A threonine on one helix of the target, an anti-anti-sigma regulatory factor from Desulfobacteraceae, is where two heavy-chain loops of the starting antibody Fv converge. The light chain lies along the same helix and reaches toward the target's N terminus. All structures and changes in binding described here come from computational prediction, not laboratory measurement.

Target sequence: MVSKNQDKDGNLVMKIEGSLSAYDVGELKNRLLTGLTNYQGIVFDINGVTDCDTLGVQLLLSAKKTADKLNKTFHITGYSQSIQDAVTGVGLKAEDFLCFSKEA

Starting binder: VH: EVQLVQSGAEVKKPGSSVKVSCKASGGSIRHLEISWVRQAPGQGLEWMGAIIVVLDDTNYAQKFQGRVTITADESTSTAYMELSSLRSEDTAVYYCARRDLQGNPGTYWGQGTLVTVSS VL: NFMLTQPHSVSESPGKTVTISCTRSSGSVEDYNYQWYQQRPGSAPTTVIYEDNKRPSGVPDRFSGSIDSSSNSASLTISGLKTEDEADYYCQSNDLSTREAIFGGGTKLTVL

Co-folded model of the target and the binder:
Amino acid sequence: MVSKNQDKDGNLVMKIEGSLSAYDVGELKNRLLTGLTNYQGIVFDINGVTDCDTLGVQLLLSAKKTADKLNKTFHITGYSQSIQDAVTGVGLKAEDFLCFSKEA
Amino acid sequence: EVQLVQSGAEVKKPGSSVKVSCKASGGSIRHLEISWVRQAPGQGLEWMGAIIVVLDDTNYAQKFQGRVTITADESTSTAYMELSSLRSEDTAVYYCARRDLQGNPGTYWGQGTLVTVSS
Amino acid sequence: NFMLTQPHSVSESPGKTVTISCTRSSGSVEDYNYQWYQQRPGSAPTTVIYEDNKRPSGVPDRFSGSIDSSSNSASLTISGLKTEDEADYYCQSNDLSTREAIFGGGTKLTVL
């Protein structure tokens, strides 16, 4: 049976509620590194994210870069208008950013 | 399969420092997480910290923050743990342990290094 | 941080089955990964279970791991006990927020 925080492929499922900019950047980075080093990868569920700024986008991009260095999975799933707005605000295409999602 | 061989036993005075080495054979340490865990006589296992070598990312247990430094040298395939301001309660066997972040994630342990702190 | 609580000791006869519990103090046990280490007297620990129920190469299948949500515990089960199984056993999980490895206090297994 798959645990509540782990999917069938062994990825840690991280569900973020509220503000991606309001989280302790150090704590969230630690949770991402733990996921990437102790699991097959991360599925980052953004459905609950209501606020996001440039720091939030930078954290997600840094997590993807780290995952690639470690040959681990990092997927974004779900939808958040706040993340979409923050991504376009830094000059990235939202559809390119969201192509990390496995679930449509 | 990467094997870990640690430096030999040490006797230290209170207030001094010790640096224990952990040499890997049979492969690169680049994609390893190398952890340091100690065990005082008759006691359980106590995590001290770890390094993710490829990221040069260290993390230390709160208890040891400010006294412990963990480093790695890829060219010699060797990790180090240095503990400063030694006290008698730091007497313990110090283990290095590693996980392959790109391979099977099982933990493999070095043989241990006894550090004795006495006046 | 959370704590992992193990019984101080357990004992059982050769050929029988023993279960060593590892109770998590906060957070749901099923949301995290658990490792089990065996340490024979005078020796370094060795991994017998990782990721709740997986065995490294060379660990016999009589060693198994499981999760019990009702007691909020991880468990190590050793069937067909042998005298060489007499050792200390430690469970371990990670704190996701601090990235620290948290060990249980250890369980001394005696095979009578």
């Amino acid at each position: 049976m798959v645990s509540k925080n782990q999917d069938k492929d062994g990825n840690l499922v991280m569900k973020i509620e509220g503000s991606l900019s309001a989280y302790d950047v150090g704590e969230l980075k630690n949770r991402l590194l733990t996921g990437l080093t102790n699991y097959q990868g991360i599925v980052f569920d953004i459905n609950g994210v209501t606020d996001c700024d440039t720091l939030g986008v930078q954290l997600l991009l840094s997590a993807k870069k780290t995952a690639d260095k470690l040959n681990k999975t990092f997927h974004i799933t779900g939808y958040s208008q706040s993340i979409q707005d923050a991504v376009t605000g830094v000059g990235l295409k939202a559809e390119d950013f969201l192509c990390f999602s496995k679930e449509a | 399969e990467v094997q870990l061989v640690q430096s030999g036993a040490e006797v230290k005075k209170p207030g001094s420092s010790v640096k224990v080495s952990c040499k890997a054979s049979g492969g690169s340490i680049r994609h390893l997480e190398i952890s340091w865990v100690r065990q005082a006589p008759g006691q359980g296992l106590e995590w001290m910290g770890a390094i993710i070598v490829v990221l040069d990312d260290t993390n230390y247990a709160q208890k040891f923050q400010g006294r412990v430094t963990i480093t790695a040298d890829e060219s010699t395939s060797t990790a180090y743990m240095e503990l400063s301001s030694l006290r008698s309660e730091d007497t313990a066997v110090y283990y290095c342990a590693r996980r392959d972040l790109q391979g099977n994630p099982g933990t493999y342990w070095g043989q241990g290094t006894l550090v004795t702190v006495s006046s | 941080n959370f704590m992992l609580t193990q019984p101080h000791s357990v004992s059982e006869s050769p050929g029988k089955t023993v279960t060593i519990s590892c109770t998590r103090s906060s957070g749901s046990v099923e949301d995290y990964n658990y490792q089990w280490y065996q340490q024979r007297p005078g020796s370094a620990p060795t991994t017998v279970i990782y990721e709740d129920n997986k065995r490294p190469s060379g660990v016999p299948d009589r060693f198994s791991g499981s999760i019990d949500s009702s007691s909020n515990s991880a468990s190590l089960t050793i069937s067909g006990l042998k005298t060489e199984d007499e050792a200390d056993y430690y469970c371990q999980s990670n704190d996701l927020s601090t990235r620290e490895a948290i060990f249980g206090g250890g369980t001394k297994l005696t095979v009578l």

Residues are numbered sequentially along each chain, not by an antibody scheme, and the threonine is target T37. Each candidate is built on and compared with the running best, initially the starting binder.

## Candidate 1: light N33Y/R99T

Light N33 in CDR-L1 rests against target Y39, and light R99 in CDR-L3 lies on target N30 and L33. Scoring N33Y/R99T suggests far poorer binding to the target. No reliable pose emerges, so contacts cannot show which replacement is responsible.

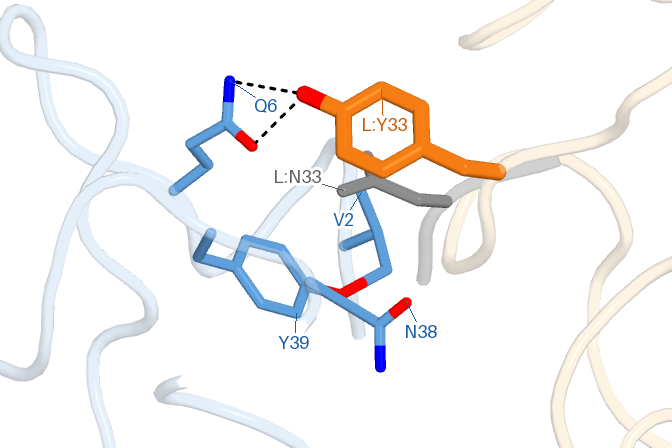
Light N33Y near target V2, Q6, N38 and Y39, with the old side chain gray, the new one orange and target residues blue. Each close-up shows one of several predicted models, with close polar atoms joined by dashes; the text counts only contacts that most of the models share.

## Candidate 2: light E30D/N33M

In CDR-L1, light E30 hydrogen-bonds through its backbone to target S3, while light N33 meets target Y39. Introducing E30D/N33M leaves predicted affinity about unchanged. Methionine preserves the packing on target Y39, as suits a flexible, nonpolar side chain. The aspartate only grazes target S3 and K4, and light L96 loses its backbone bond to target R31, apparently at little cost.

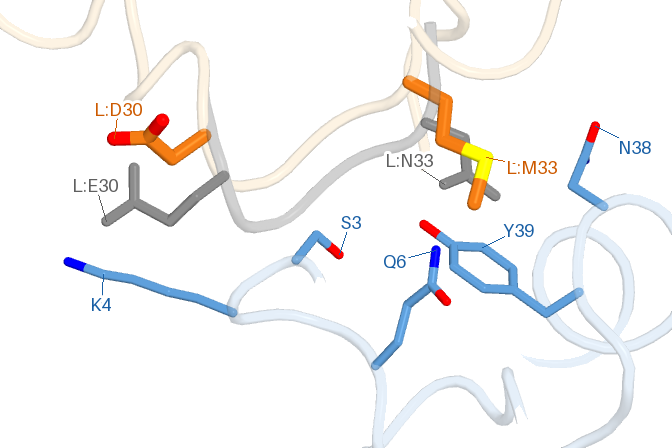
Light E30D/N33M beside target S3, K4, N38 and Y39.

## Candidate 3: heavy I52T/L55K

In CDR-H2, heavy I52 covers target T37, and heavy L55 leans on target T66 and K69. The binder bearing I52T/L55K is predicted to stick to the target worse than the running best. Its placement is uncertain, but threonine offers less nonpolar surface, and lysine may be repelled by target K69.

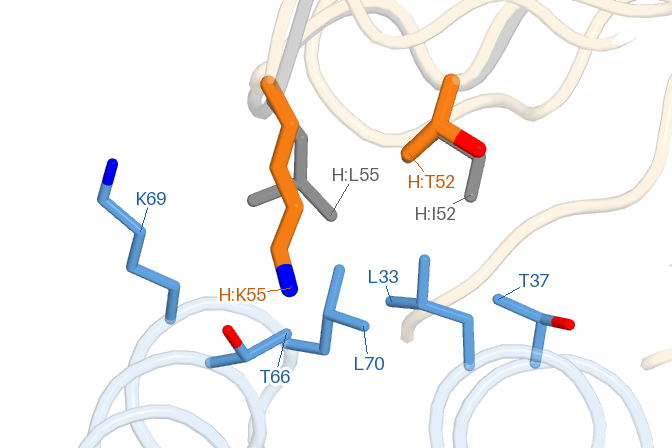
Heavy I52T/L55K laid onto the earlier design's pose, near target T37, T66 and K69.

## Candidate 4: light D31S/R99Y

Light D31 in CDR-L1 contacts target N5, and light R99 contacts target N30 and L33. The modelled complex with the D31S/R99Y variant is less tight than that of the running best. Either set of contacts may be disturbed, but there is no dependable pose to tell.

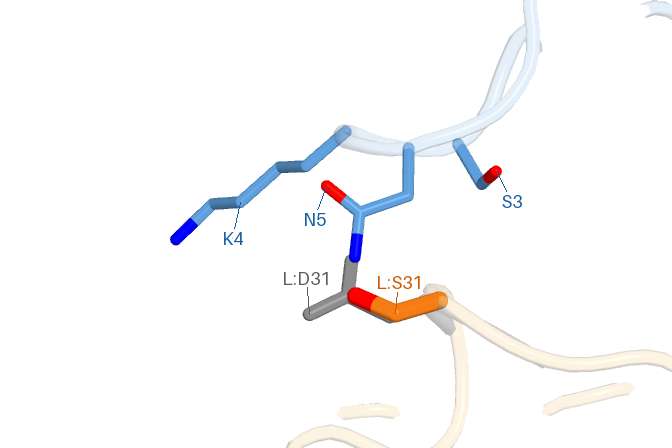
Light D31S laid onto the earlier design's pose, near target S3, K4 and N5.

## Candidate 5: heavy R99H

Heavy R99 in CDR-H3 hydrogen-bonds to the backbone of target T37 and to target N38. Scoring R99H suggests essentially unchanged binding. Histidine keeps only the bond to T37, while a salt bridge appears between heavy D57 and target K29, perhaps making up the difference.

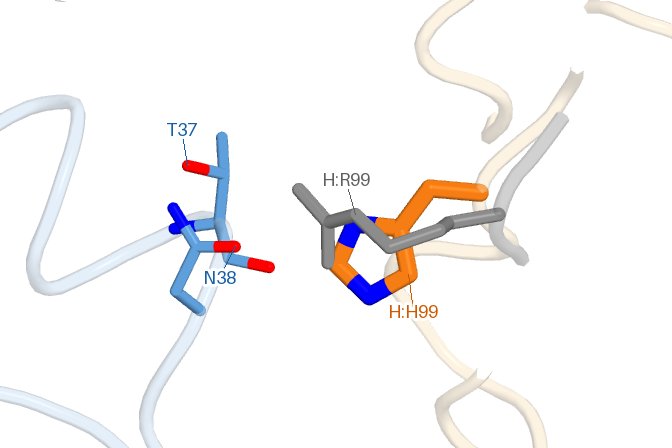
Heavy R99H beside target T37 and N38.

## Candidate 6: light S97Y

Light S97 in CDR-L3 touches and hydrogen-bonds to target E27, and its backbone bonds to target N30. Introducing S97Y leaves computed affinity much as it was. Tyrosine keeps the backbone bond and lies against target E27 and R31. This broader packing may offset the loss of both the bond to E27 and the backbone bond between light L96 and target R31.

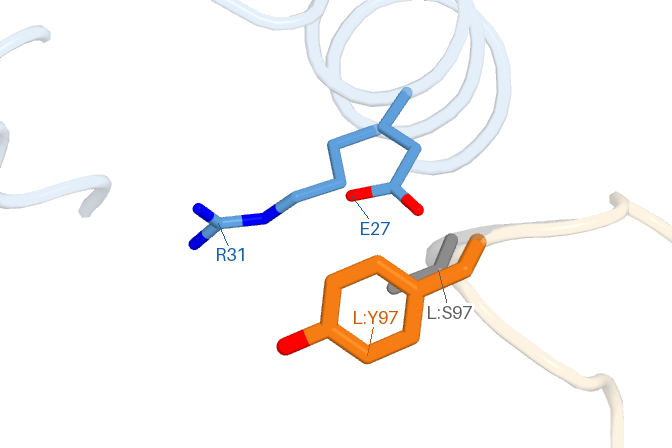
Light S97Y beside target E27 and R31.

## Candidate 7: light D31G/N94D

Light D31 sits against target N5, while light N94 in CDR-L3 just brushes target N38. The binder bearing D31G/N94D is expected to stick far worse than the running best. It cannot be placed with confidence. Glycine may loosen CDR-L1, or the new charge may be poorly accommodated.

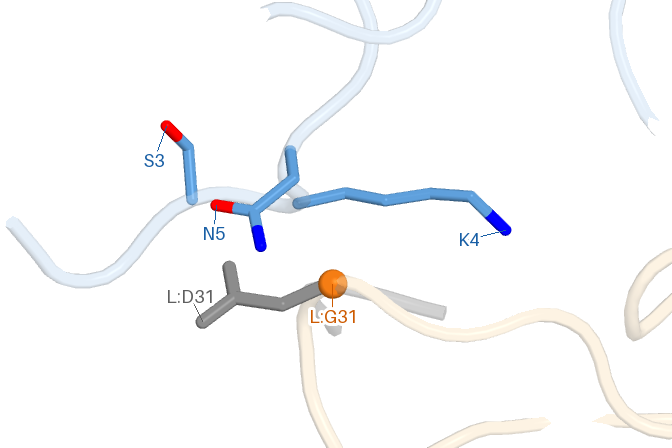
Light D31G near target S3, K4 and N5.

## Candidate 8: light N33S/R99L

These replacements again concern light N33, against target Y39, and light R99, against target N30 and L33. The N33S/R99L variant is predicted to form a looser complex than the running best. Its geometry is unresolved, although both new side chains are shorter and may fall short of their partners.

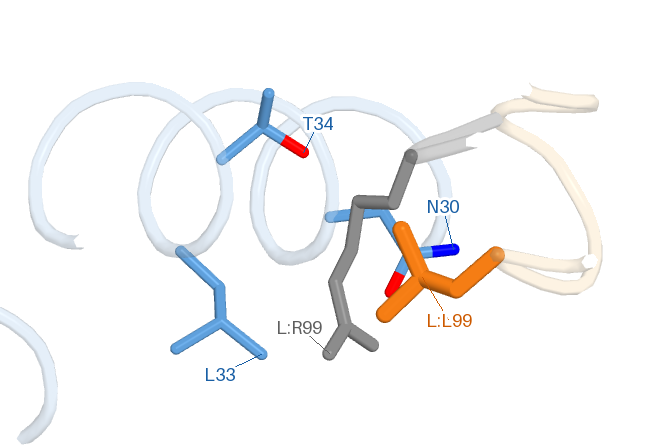
Light R99L near target N30, L33 and T34.

## Candidate 9: heavy L101T/light D31W

Heavy L101 in CDR-H3 presses on target T37 and bonds through its backbone to target K72, while light D31 touches target N5. Scoring heavy L101T/light D31W suggests poorer binding. With no trustworthy pose, reduced cover of T37 and crowding by tryptophan are only possible explanations.

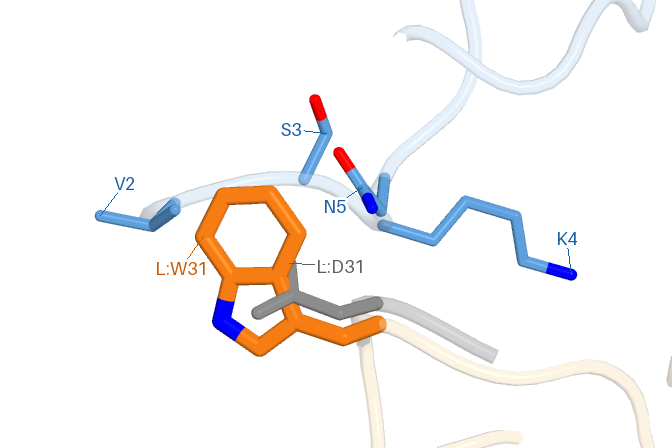
Light D31W near target V2, S3, K4 and N5.

## Candidate 10: light L96T/S97K

Light L96 in CDR-L3 rests on target T34 and shares a backbone hydrogen bond with target R31; light S97 engages target E27 and N30. Introducing L96T/S97K makes little difference to predicted affinity. Threonine contacts target V2 and T34 without the bond to R31. Lysine keeps the E27 packing and N30 bond but brings its charge close to target R31. Light N33 also leaves target Y39, yet new hydrogen bonds, from light Y32 to target K4 and light R99 to target N30, may compensate.

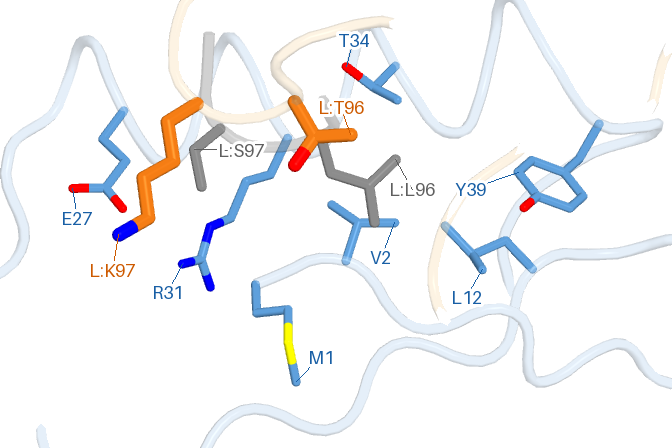
Light L96T/S97K among target V2, E27, R31 and T34.

## Candidate 11: light E30Q/S97Q

The backbone of light E30 bonds to target S3, and light S97 bonds to target E27 and N30. The binder bearing E30Q/S97Q is modelled as sticking about as well as the running best. Light Q30 scarcely reaches target K4, whereas light Q97 retains the serine's interactions and adds packing on target R31. Light position 97 may be tolerant because its bond to N30 uses the backbone.

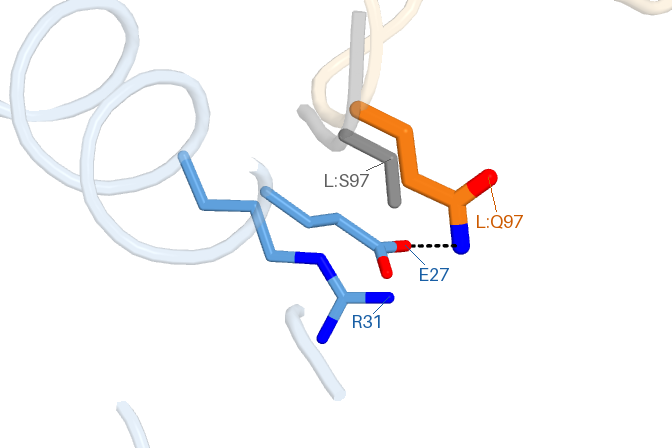
Light S97Q beside target E27 and R31.

## Candidate 12: heavy P105R

Heavy P105 in CDR-H3 has no persistent contact with the target. The computed complex with the P105R variant is tighter, and this candidate becomes the running best. Arginine reaches across to lie on target N38 and Y39. That added surface seems to outweigh both the nearby positive charge of target K72 and the lost backbone bond between light L96 and target R31.

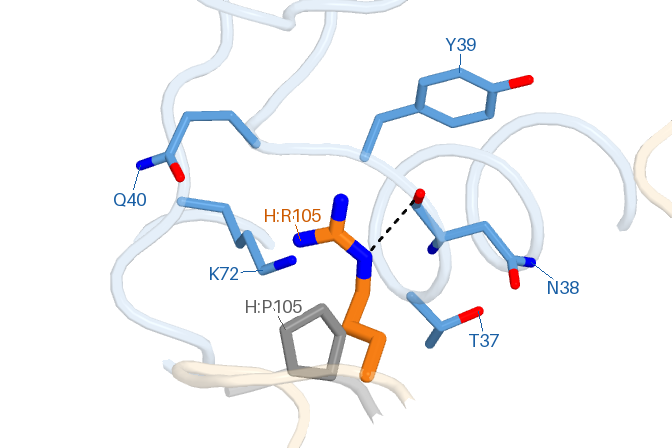
Heavy P105R among target N38, Y39, Q40 and K72.

## Candidate 13: heavy R99T

With heavy P105R carried forward, heavy R99 still bonds to target T37 and N38. Scoring R99T suggests weaker binding. Threonine makes no lasting contact with the target, probably because it is too short to reach the T37 backbone as arginine and histidine do.

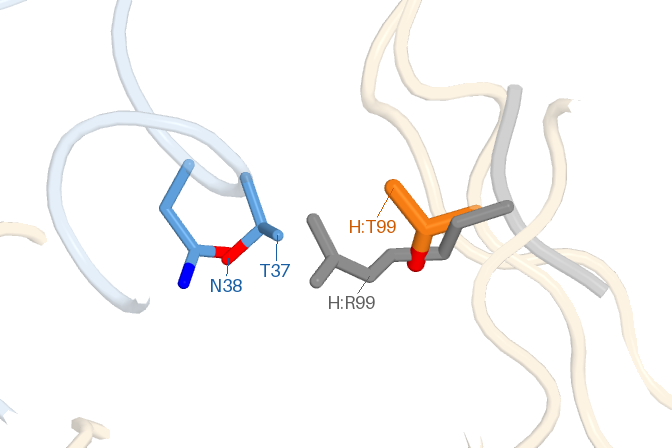
Heavy R99T near target T37 and N38.

## Candidate 14: light N33V/R99T

Light N33 now only skims target N38 and Y39, while light R99 hydrogen-bonds to target N30 and lies along N30 and L33. Introducing N33V/R99T decreases predicted affinity. Valine settles against target Y39, but threonine retains only the packing on N30. The lost bond and lost contact with target L33 are the likelier cause, though the replacements are not tested separately.

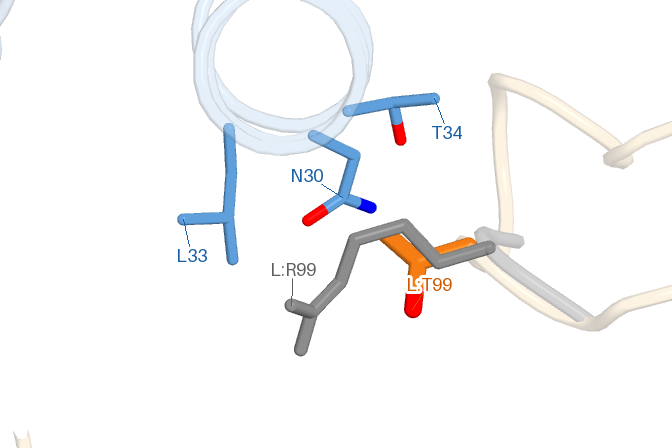
Light R99T near target N30, L33 and T34.

## Candidate 15: light N94E/L96T

Light N94 makes no consistent target contact in the running best, and light L96 rests on target T34. The binder bearing N94E/L96T is predicted to stick better, and both replacements are carried forward. Glutamate hydrogen-bonds to target T34 and N38, while threonine keeps the T34 packing and adds a backbone bond to it. Glutamate's extra methylene may provide reach that aspartate lacks in candidate 7, but each comes with another replacement, so credit belongs to the pair.

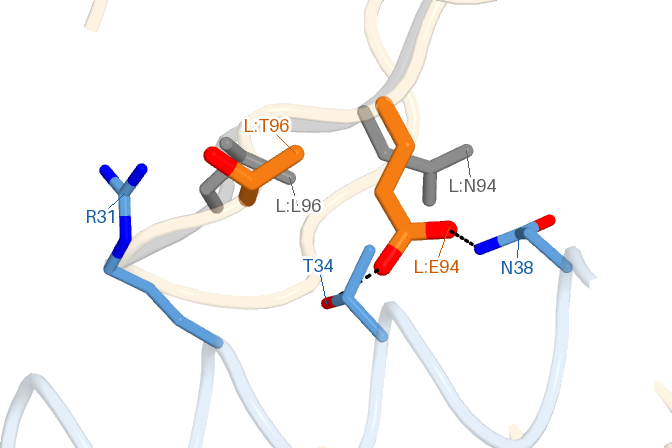
Light N94E/L96T beside target R31, T34 and N38.

## Candidate 16: heavy L32S/light N33L

Heavy L32 in CDR-H1 has no stable target contact, and light N33 now hydrogen-bonds to target K4. The heavy L32S/light N33L variant forms a tighter modelled complex and becomes the running best. The serine likewise makes no stable contact, whereas the leucine nestles against target K4, N38 and Y39, and light E30 gains a backbone bond to K4. Leucine plausibly suits the aromatic ring and the lysine's aliphatic stem, although an indirect contribution from heavy S32 cannot be excluded.

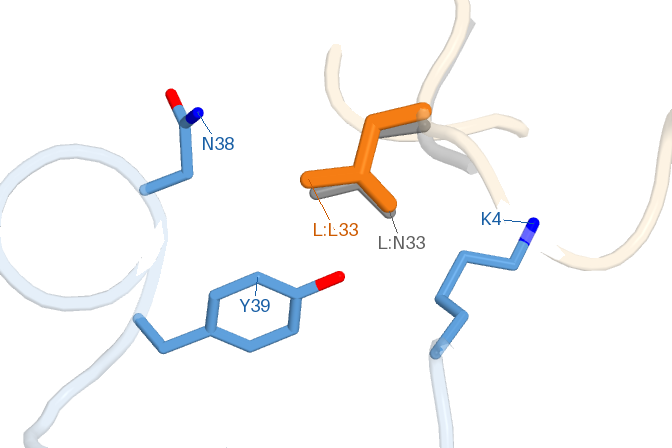
Light N33L among target K4, N38 and Y39.

## Candidate 17: heavy R99K/light E30D

Heavy R99 bonds to target T37 and N38, and the backbone of light E30 bonds to target K4. Scoring heavy R99K/light E30D suggests about the same binding, so the running best stands. All these bonds persist, presumably because lysine is another long donor and the bond to K4 needs no particular side chain.

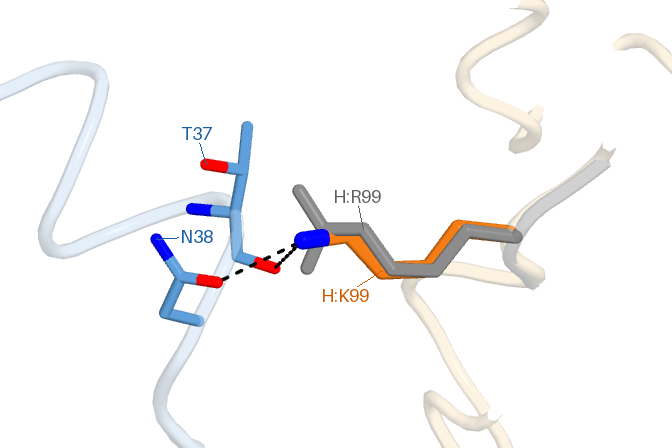
Heavy R99K beside target T37 and N38.

## Candidate 18: heavy R99F

This replacement puts an aromatic ring in place of heavy R99, the hydrogen-bond partner of target T37 and N38. Introducing R99F greatly decreases predicted affinity. Phenylalanine makes only glancing contact with those residues, and light R99 loses its bond to target N30. A bulky ring with no donor probably leaves this polar patch unsatisfied.

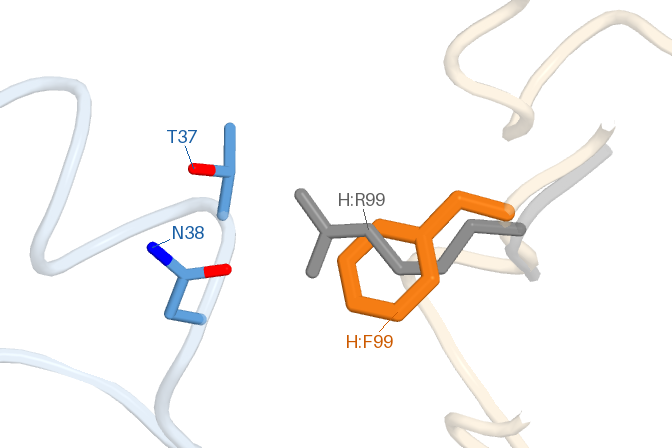
Heavy R99F near target T37 and N38.

## What the target asks of a binder

The best design overall is candidate 16, which carries heavy L32S/P105R and light N33L/N94E/L96T. It is predicted to bind far better than the start, and its interface is modelled with confidence.

Final binder: VH: EVQLVQSGAEVKKPGSSVKVSCKASGGSIRHSEISWVRQAPGQGLEWMGAIIVVLDDTNYAQKFQGRVTITADESTSTAYMELSSLRSEDTAVYYCARRDLQGNRGTYWGQGTLVTVSS VL: NFMLTQPHSVSESPGKTVTISCTRSSGSVEDYLYQWYQQRPGSAPTTVIYEDNKRPSGVPDRFSGSIDSSSNSASLTISGLKTEDEADYYCQSEDTSTREAIFGGGTKLTVL

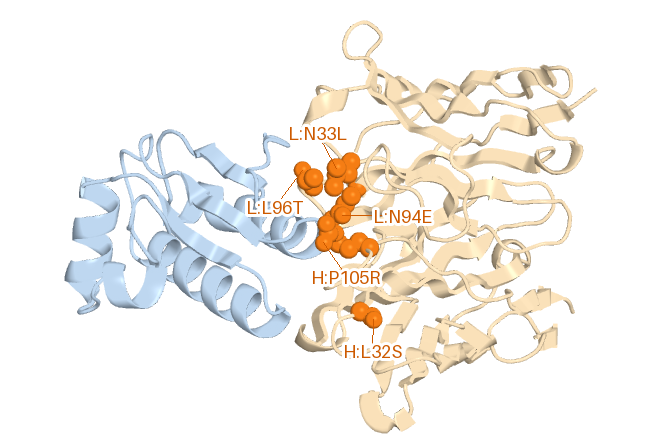
The whole final complex, with the target pale blue, the binder pale orange and side chains that differ from the start as orange spheres.

The predictions favor a binder that surrounds target T34, T37, N38 and Y39. Heavy position 99 calls for a donor that reaches the T37 backbone: arginine or lysine, with histidine tolerated in the starting background. Arginine at heavy 105, the only gain isolated by a single replacement, covers target N38 and Y39 and, in the final model, bonds to the N38 backbone. Light E94 with T96 is favored for polar contact with target T34 and N38, as is light L33, tested alongside heavy S32, for packing against target K4 and Y39.

Around this center, the predictions support keeping nonpolar heavy I52, L55 and L101, along with light D31 and the long light R99 that lies on target N30 and L33. Every candidate altering them fares worse, though always with a second replacement present. Light 30 and 97, which bond through their backbones, accept the substitutes tried. The clearest thing to avoid, for predicted affinity, is a side chain at heavy 99 that is too short to reach the target or unable to donate a hydrogen bond.